# Editing a nanobody against RecX

The target was the regulatory protein RecX from Actinomycetota: MLTHLKARGVEDQVANATIFRLQEAGLVNDLEFAKAWTESRHNHKKISKRVIATELRQKGVEQEQILEALETIDDGAEYQSAFSLAMKKYATMSRLESDVQIRRIQSLLQRKGFAFPVITQVIRDLGIGTEFND

The starting nanobody, numbered sequentially along its chain, was: EVQLVESGGGLVQPGGSLRLSCAASGRIPSSGNMGWFRQAPGKGRELVASIKLVIDETYYPDSVEGRFTISRDNAKRMVYLQMNSLRAEDTAVYYCAAKTEDVDGRLITYWGQGTQVTVSS

Predicted structure:
Amino acid sequence: MLTHLKARGVEDQVANATIFRLQEAGLVNDLEFAKAWTESRHNHKKISKRVIATELRQKGVEQEQILEALETIDDGAEYQSAFSLAMKKYATMSRLESDVQIRRIQSLLQRKGFAFPVITQVIRDLGIGTEFND
Amino acid sequence: EVQLVESGGGLVQPGGSLRLSCAASGRIPSSGNMGWFRQAPGKGRELVASIKLVIDETYYPDSVEGRFTISRDNAKRMVYLQMNSLRAEDTAVYYCAAKTEDVDGRLITYWGQGTQVTVSS
């Protein structure tokens, strides 16, 4: 049931509200809640591990359960989330100068909570500045 | 190291069409840029089409916009230039190029040997 709800992108807000309602009603334990919240936030909203941890702490989840839930996101998945956001943003900036493109992508990824090493690698992998007509 | 080999050049009448192919012997990173240049006798090389591989963004100068189309086939490591409505001024040697970073992070451009396109009545 939770997996089906999370697979429907247009229903992300409904899935998040359903997960929270189930936790409030005592129908899922805190670890199950943390795992479902983590998957929903990362897979559908591309939110970094750091921000997800902050959200779970604000909802009262114990730190050990937060850490276990975040283990469901491997390092490759976190990179791909950052890359996906950056690629989408980059495609909207086709006529901007490379330094403006870099700054706006850095700002986006910083706001989403990605660490500088991830941001740096993503920008390198986008190849900003390799155009022939620079 | 990447080697680029062009093919598909030849003689064609004005208004005709021609498709150029560029085979790459190695992997071009998706962060790279590929393009077609041409050089007419007595003139410098000019860019006529490019594609940014990571987002498939294309560019054409005004002189060929609407007539030339760049495309790629990643599985075959091929880049193509479809040239339609050819004019005498399109006569040139056409070069495939790839621009990417080397292992040291420096920009490097790979060039093919070129293929002759002649548009003649």

All structures and effects on binding were computed, not measured.

## Trial 1

S31→N, V54→I and E101→F gave a better predicted binder, which became the current lead. The starting nanobody had no reliable placement on RecX. Now N31 in CDR1 hydrogen-bonded to the backbone of target R124 and lay against D125–G127, while F101 in CDR3 covered target G127 and T130. I54 in CDR2 made only glancing contacts. No single edit could be credited.

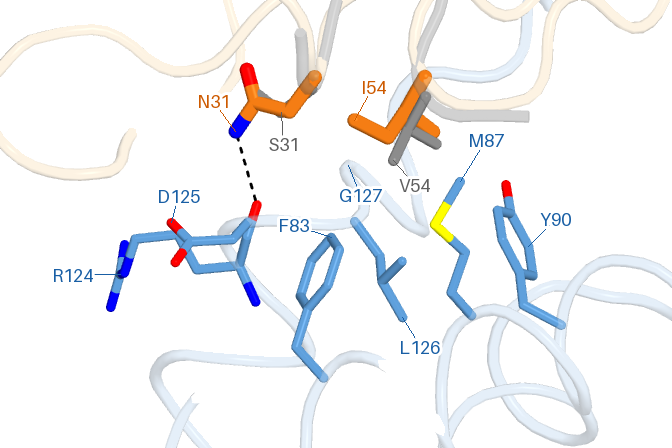
S31→N and V54→I near target F83, M87, Y90 and R124–G127, with old side chains gray, new ones orange and target residues blue. In every panel, a dashed line is a polar contact in that particular model; the text counts only contacts that most of the models share.

## Trial 2

With A98→P, K99→Y and T109→V, the design ranked far worse and could not be placed confidently. Of these CDR3 residues, K99 had been most engaged, lying against target T130 and F132 and hydrogen-bonding to the E131 backbone. Its loss was a plausible cause, though proline may also have distorted the loop.

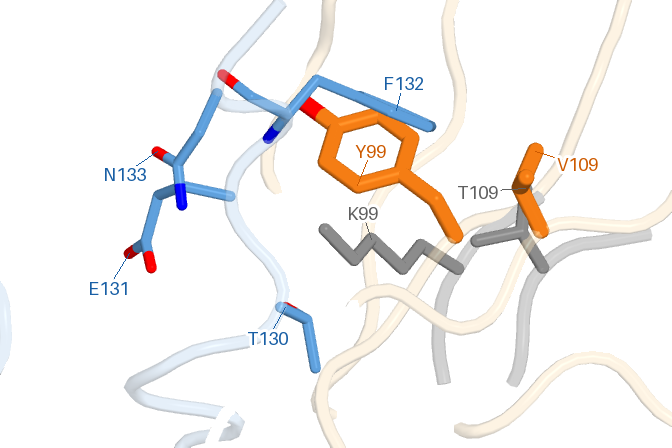
K99→Y and T109→V, overlaid on the earlier pose beside target T130–N133.

## Trial 3

N31→Y and I55→F made a poorer predicted binder, with no dependable pose. N31 had bonded to the target backbone, and I55 had rested on target Y90. Either site may have lacked room for an aromatic ring.

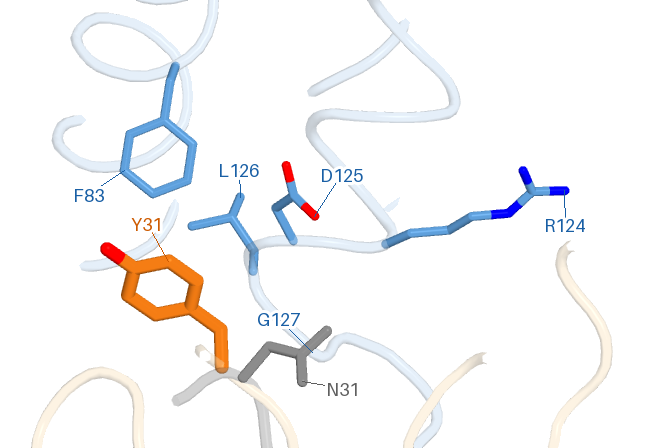
N31→Y near target F83 and R124–G127.

## Trial 4

N33→S and G105→Y ranked better, and both were kept. N33 in CDR1 had simply leaned on target T130 and F132; the smaller serine hydrogen-bonded to both the backbone and side chain of T130. Y105 packed against target R124, which glycine had only grazed. Binder N31 also gained a backbone hydrogen bond to target T130, and I54 settled against target L126, suggesting a closer overall fit.

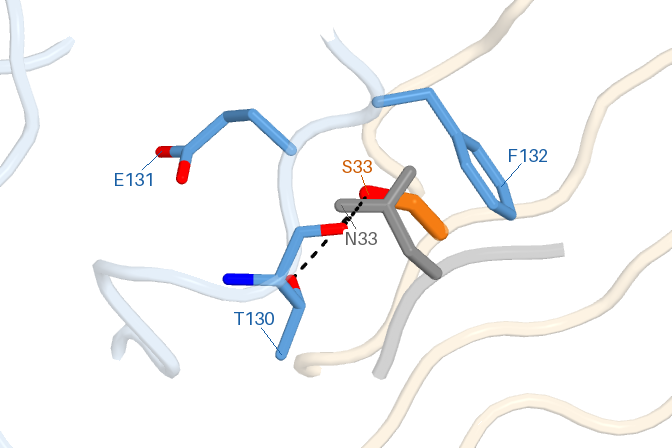
N33→S beside target T130, E131 and F132.

## Trial 5

The variant carrying G32→A and V103→A ranked better and became the current lead. Position 32 still only brushed target T130, and position 103 made no lasting contact, but neighboring S33 gained packing against T130. Alanine, being less flexible than glycine, may have steadied CDR1.

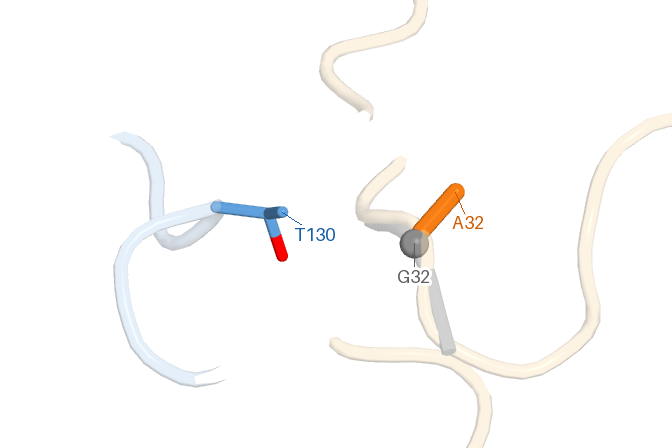
G32→A beside target T130.

## Trial 6

Together, I55→L, E57→S, T100→L and D104→G produced a better predicted binder and were carried forward. L55 occupied the same hydrophobic patch as isoleucine, formed by target M87, Y90 and A91. S57 gave up glutamate's hydrogen bond to target S94, L100 only skimmed target T130, and position 104 still had no steady partner. These contacts did not explain the gain.

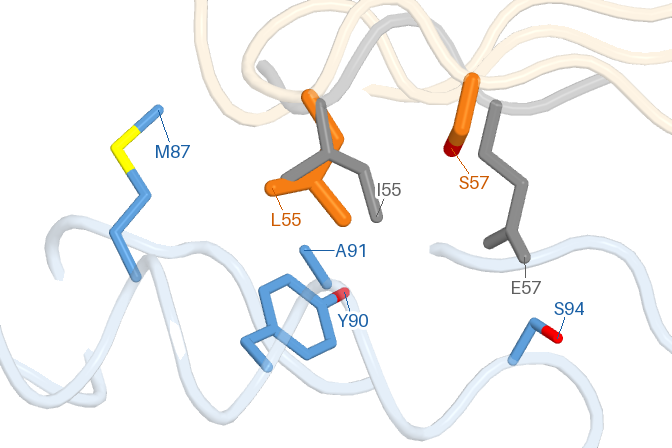
I55→L and E57→S near target M87, Y90, A91 and S94.

## Trial 7

N31→F, K99→S and Y105→F ranked far worse, leaving no reliable pose. Phenylalanine could not reproduce the hydrogen bonds from N31 to the target backbone at R124 and D125, and serine was probably too short to replace K99 against target T130–F132. Either loss could have contributed.

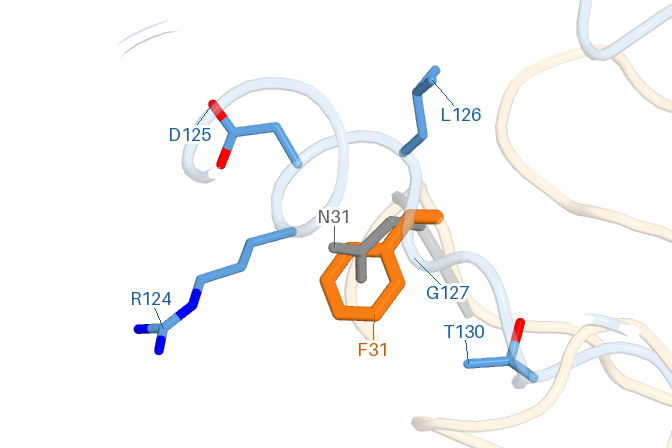
N31→F, overlaid on the earlier pose beside target R124–G127 and T130.

## Trial 8

Combining N31→G, L55→I and F101→Y gave a poorer predicted binder. G31 kept the main-chain hydrogen bond to target T130 but lost the contacts along R124–G127. Packing on target M87 passed from binder position 55 to I54, and Y101 exchanged packing on target I128 for a hydrogen bond to its backbone. That new bond apparently could not offset the losses.

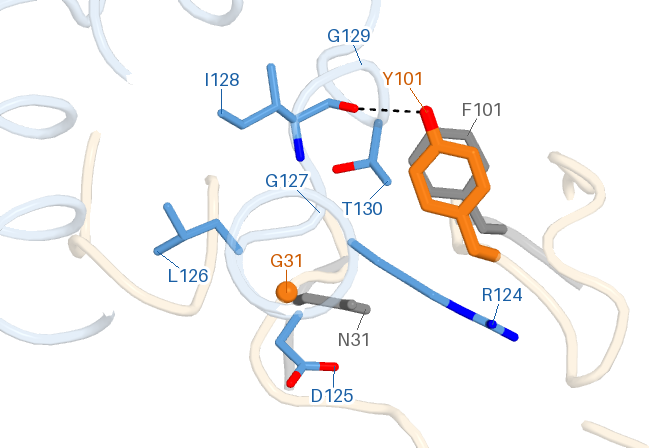
N31→G and F101→Y along target R124–T130.

## Trial 9

The reversions S33→N and L100→T ranked worse. N33 bonded to the backbone of target T130 but no longer to its side chain. Binder N31 also lost its bond to T130, and I54 its packing on target L126, undoing gains from trial 4. Position 100 remained marginal, so the loss of serine was the likelier cause.

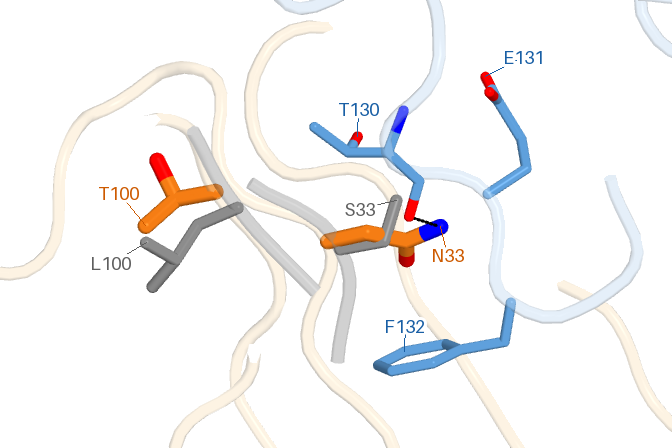
S33→N and L100→T near target T130–F132.

## Trial 10

N31→I, I54→S, Y59→D and L100→N yielded a far poorer predicted binder whose placement was uncertain. The edits removed the hydrogen-bonding amide of N31 and put small polar groups where I54 had met target L126 and Y59 had met target R95. Their effects could not be separated.

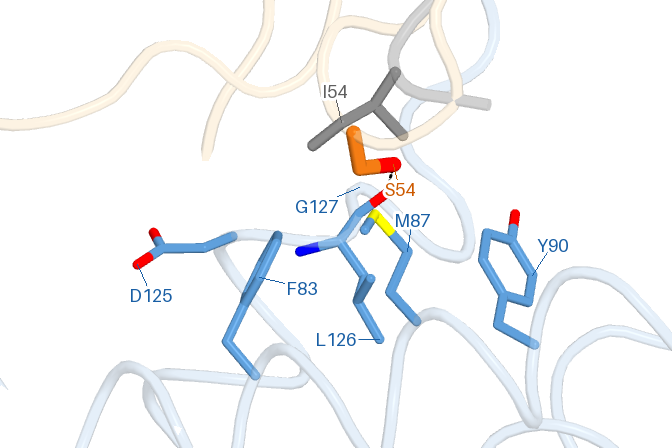
I54→S near target F83, M87, Y90 and D125–G127.

## Trial 11

After M34→I and R106→E, the design ranked about the same, and the current lead was retained. Either side chain at position 34 only grazed target F132. Position 106 had no persistent contact, which probably explained why its charge could be reversed.

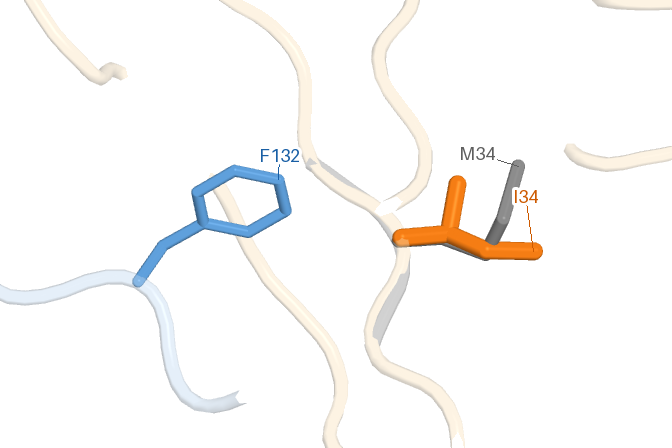
M34→I beside target F132.

## Trial 12

A32→S, S33→T and Y105→F ranked far worse. Each new residue kept its predecessor's contacts, but binder N31 lost its hydrogen bonds to target D125 and T130 and its packing on L126. Slightly more bulk at positions 32 and 33 may have displaced N31, a reason to inspect the neighbors of even conservative edits.

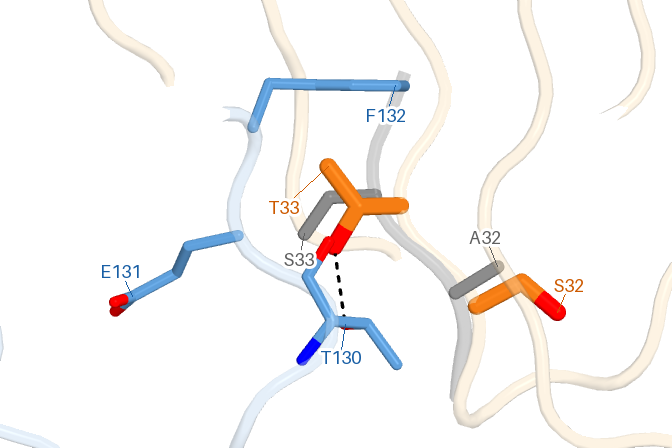
S33→T and A32→S beside target T130–F132.

## Trial 13

The set A32→T, I54→L, F101→L and Y105→P made a far poorer predicted binder. L101 only skimmed the target, whereas phenylalanine had covered G127, I128 and T130, and P105 lost target R124. Binder N31 and S50 also lost packing. New contacts from L54 to target M87 and L107 to target G129 seemed a poor exchange for the two broad aromatic faces.

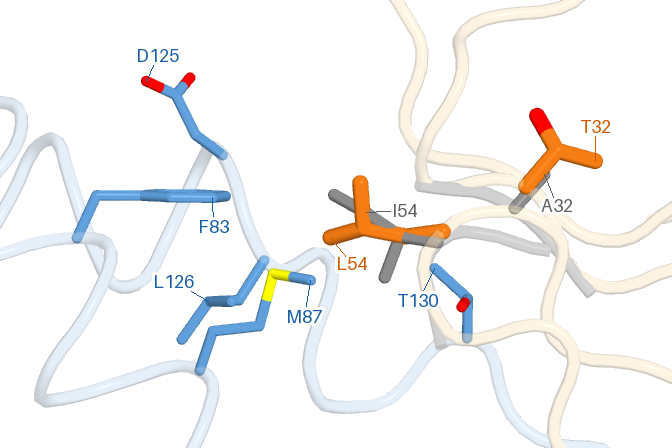
I54→L and A32→T near target F83, M87, D125, L126 and T130.

## Trial 14

S30→D and M34→I left the ranking essentially unchanged and were not adopted. Position 30 made no steady contact, and I34 again only brushed target F132, so both appeared peripheral. Binder I54 gained packing on target M87 without evident benefit.

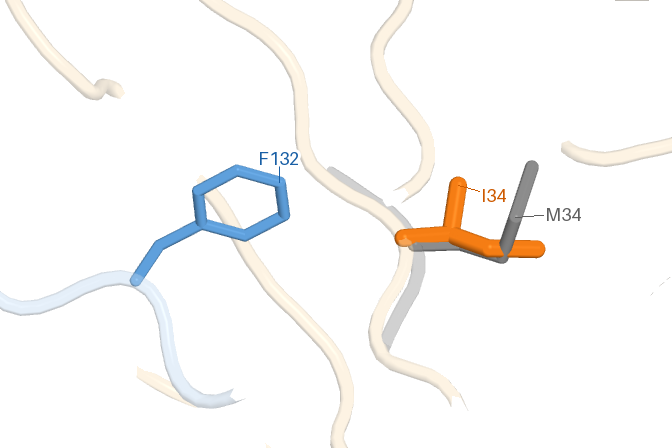
M34→I next to target F132.

## Trial 15

With K52→R, L55→I and F101→E, the nanobody ranked far worse. R52 preserved lysine's hydrogen bonds to target L126, G127 and T130 and added one to Y90. However, E101 lost the packing of the aromatic ring, I55 lost target M87, and binder S33 and S50 packed less. As in trial 13, removing F101 was a plausible cause, though it was not isolated.

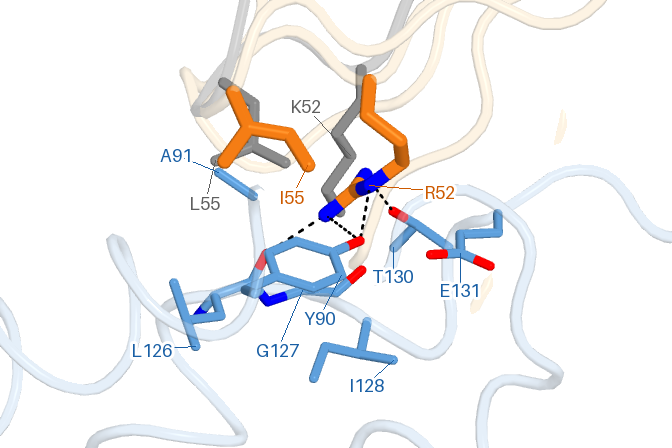
K52→R and L55→I near target Y90, A91, L126–I128, T130 and E131.

## Trial 16

K52→M and A98→F gave a far poorer predicted binder with no trustworthy pose. Methionine lacked the amino group that had let K52 bond to target T130 and the backbone of L126 and G127. A bulky ring at position 98, previously just touching target F132, may also have crowded the base of CDR3.

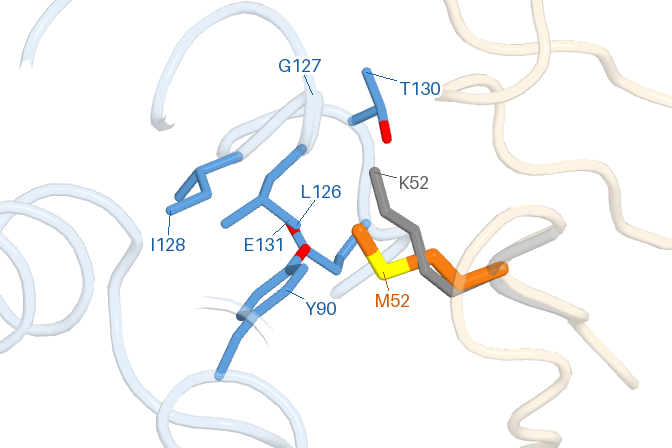
K52→M, overlaid on the earlier pose near target Y90, L126–I128, T130 and E131.

## Trial 17

The pair L55→R and L100→F ranked far worse. R55 formed a salt bridge with target E131 and a hydrogen bond to the Y90 backbone, but abandoned M87 and A91. F100 stayed marginal, while binder N31, S50 and F101 each lost contact with part of the target. The new polar interactions apparently did not repay the disturbed packing.

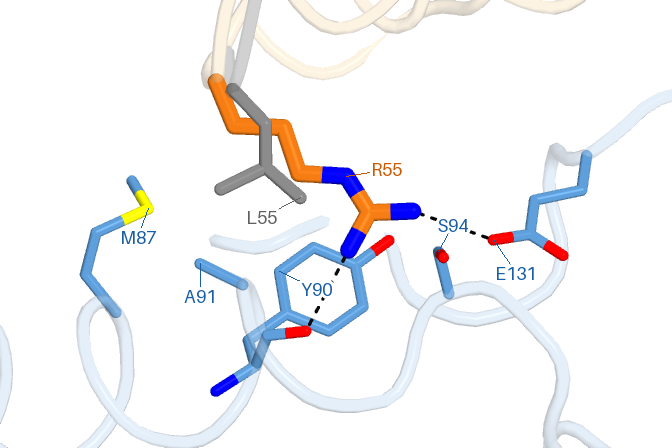
L55→R near target M87, Y90, A91, S94 and E131.

## The final design and what RecX favored

The design from trial 6 was the best overall: EVQLVESGGGLVQPGGSLRLSCAASGRIPSNASMGWFRQAPGKGRELVASIKLILDSTYYPDSVEGRFTISRDNAKRMVYLQMNSLRAEDTAVYYCAAKLFDAGYRLITYWGQGTQVTVSS

It ranked far better than the start, with a moderately confident predicted interface. It carried S31→N, G32→A, N33→S, V54→I, I55→L, E57→S, T100→L, E101→F, V103→A, D104→G and G105→Y.

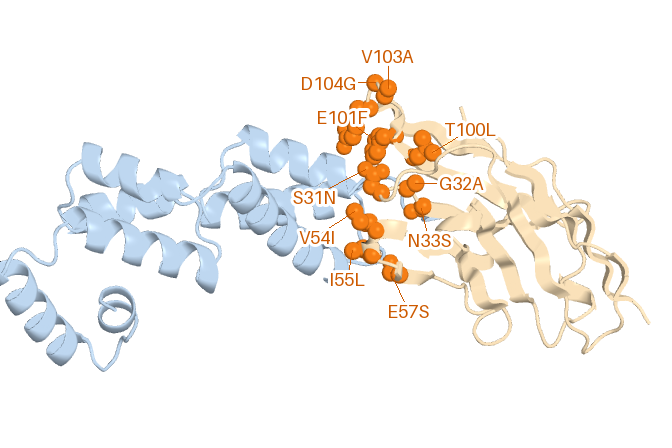
The final complex, with RecX pale blue, the nanobody pale orange and side chains that differ from the start as orange spheres.

The predictions favored a binder that hydrogen-bonded along target R124–F132, the end of a helix and the following loop. That meant an amide at binder position 31, a small hydroxyl at 33 with alanine beside it at 32, and lysines at 52 and 99 reaching the target backbone.

Around this polar center, they favored aliphatic I54 against target L126 and L55 against target M87, Y90 and A91, with aromatic F101 over the target loop and Y105 on target R124. Binder Y59 met target R95, while binder F37, L47, S50 and A97, which were never edited, surrounded target F132.

Although edits were always tested in groups, the predictions argued against replacing N31 or either lysine, enlarging positions 32, 33 or 98, removing the ring at 101, or putting polar side chains at 54 and 55. Extra hydrogen bonds or a salt bridge did not rescue designs that lost this fit.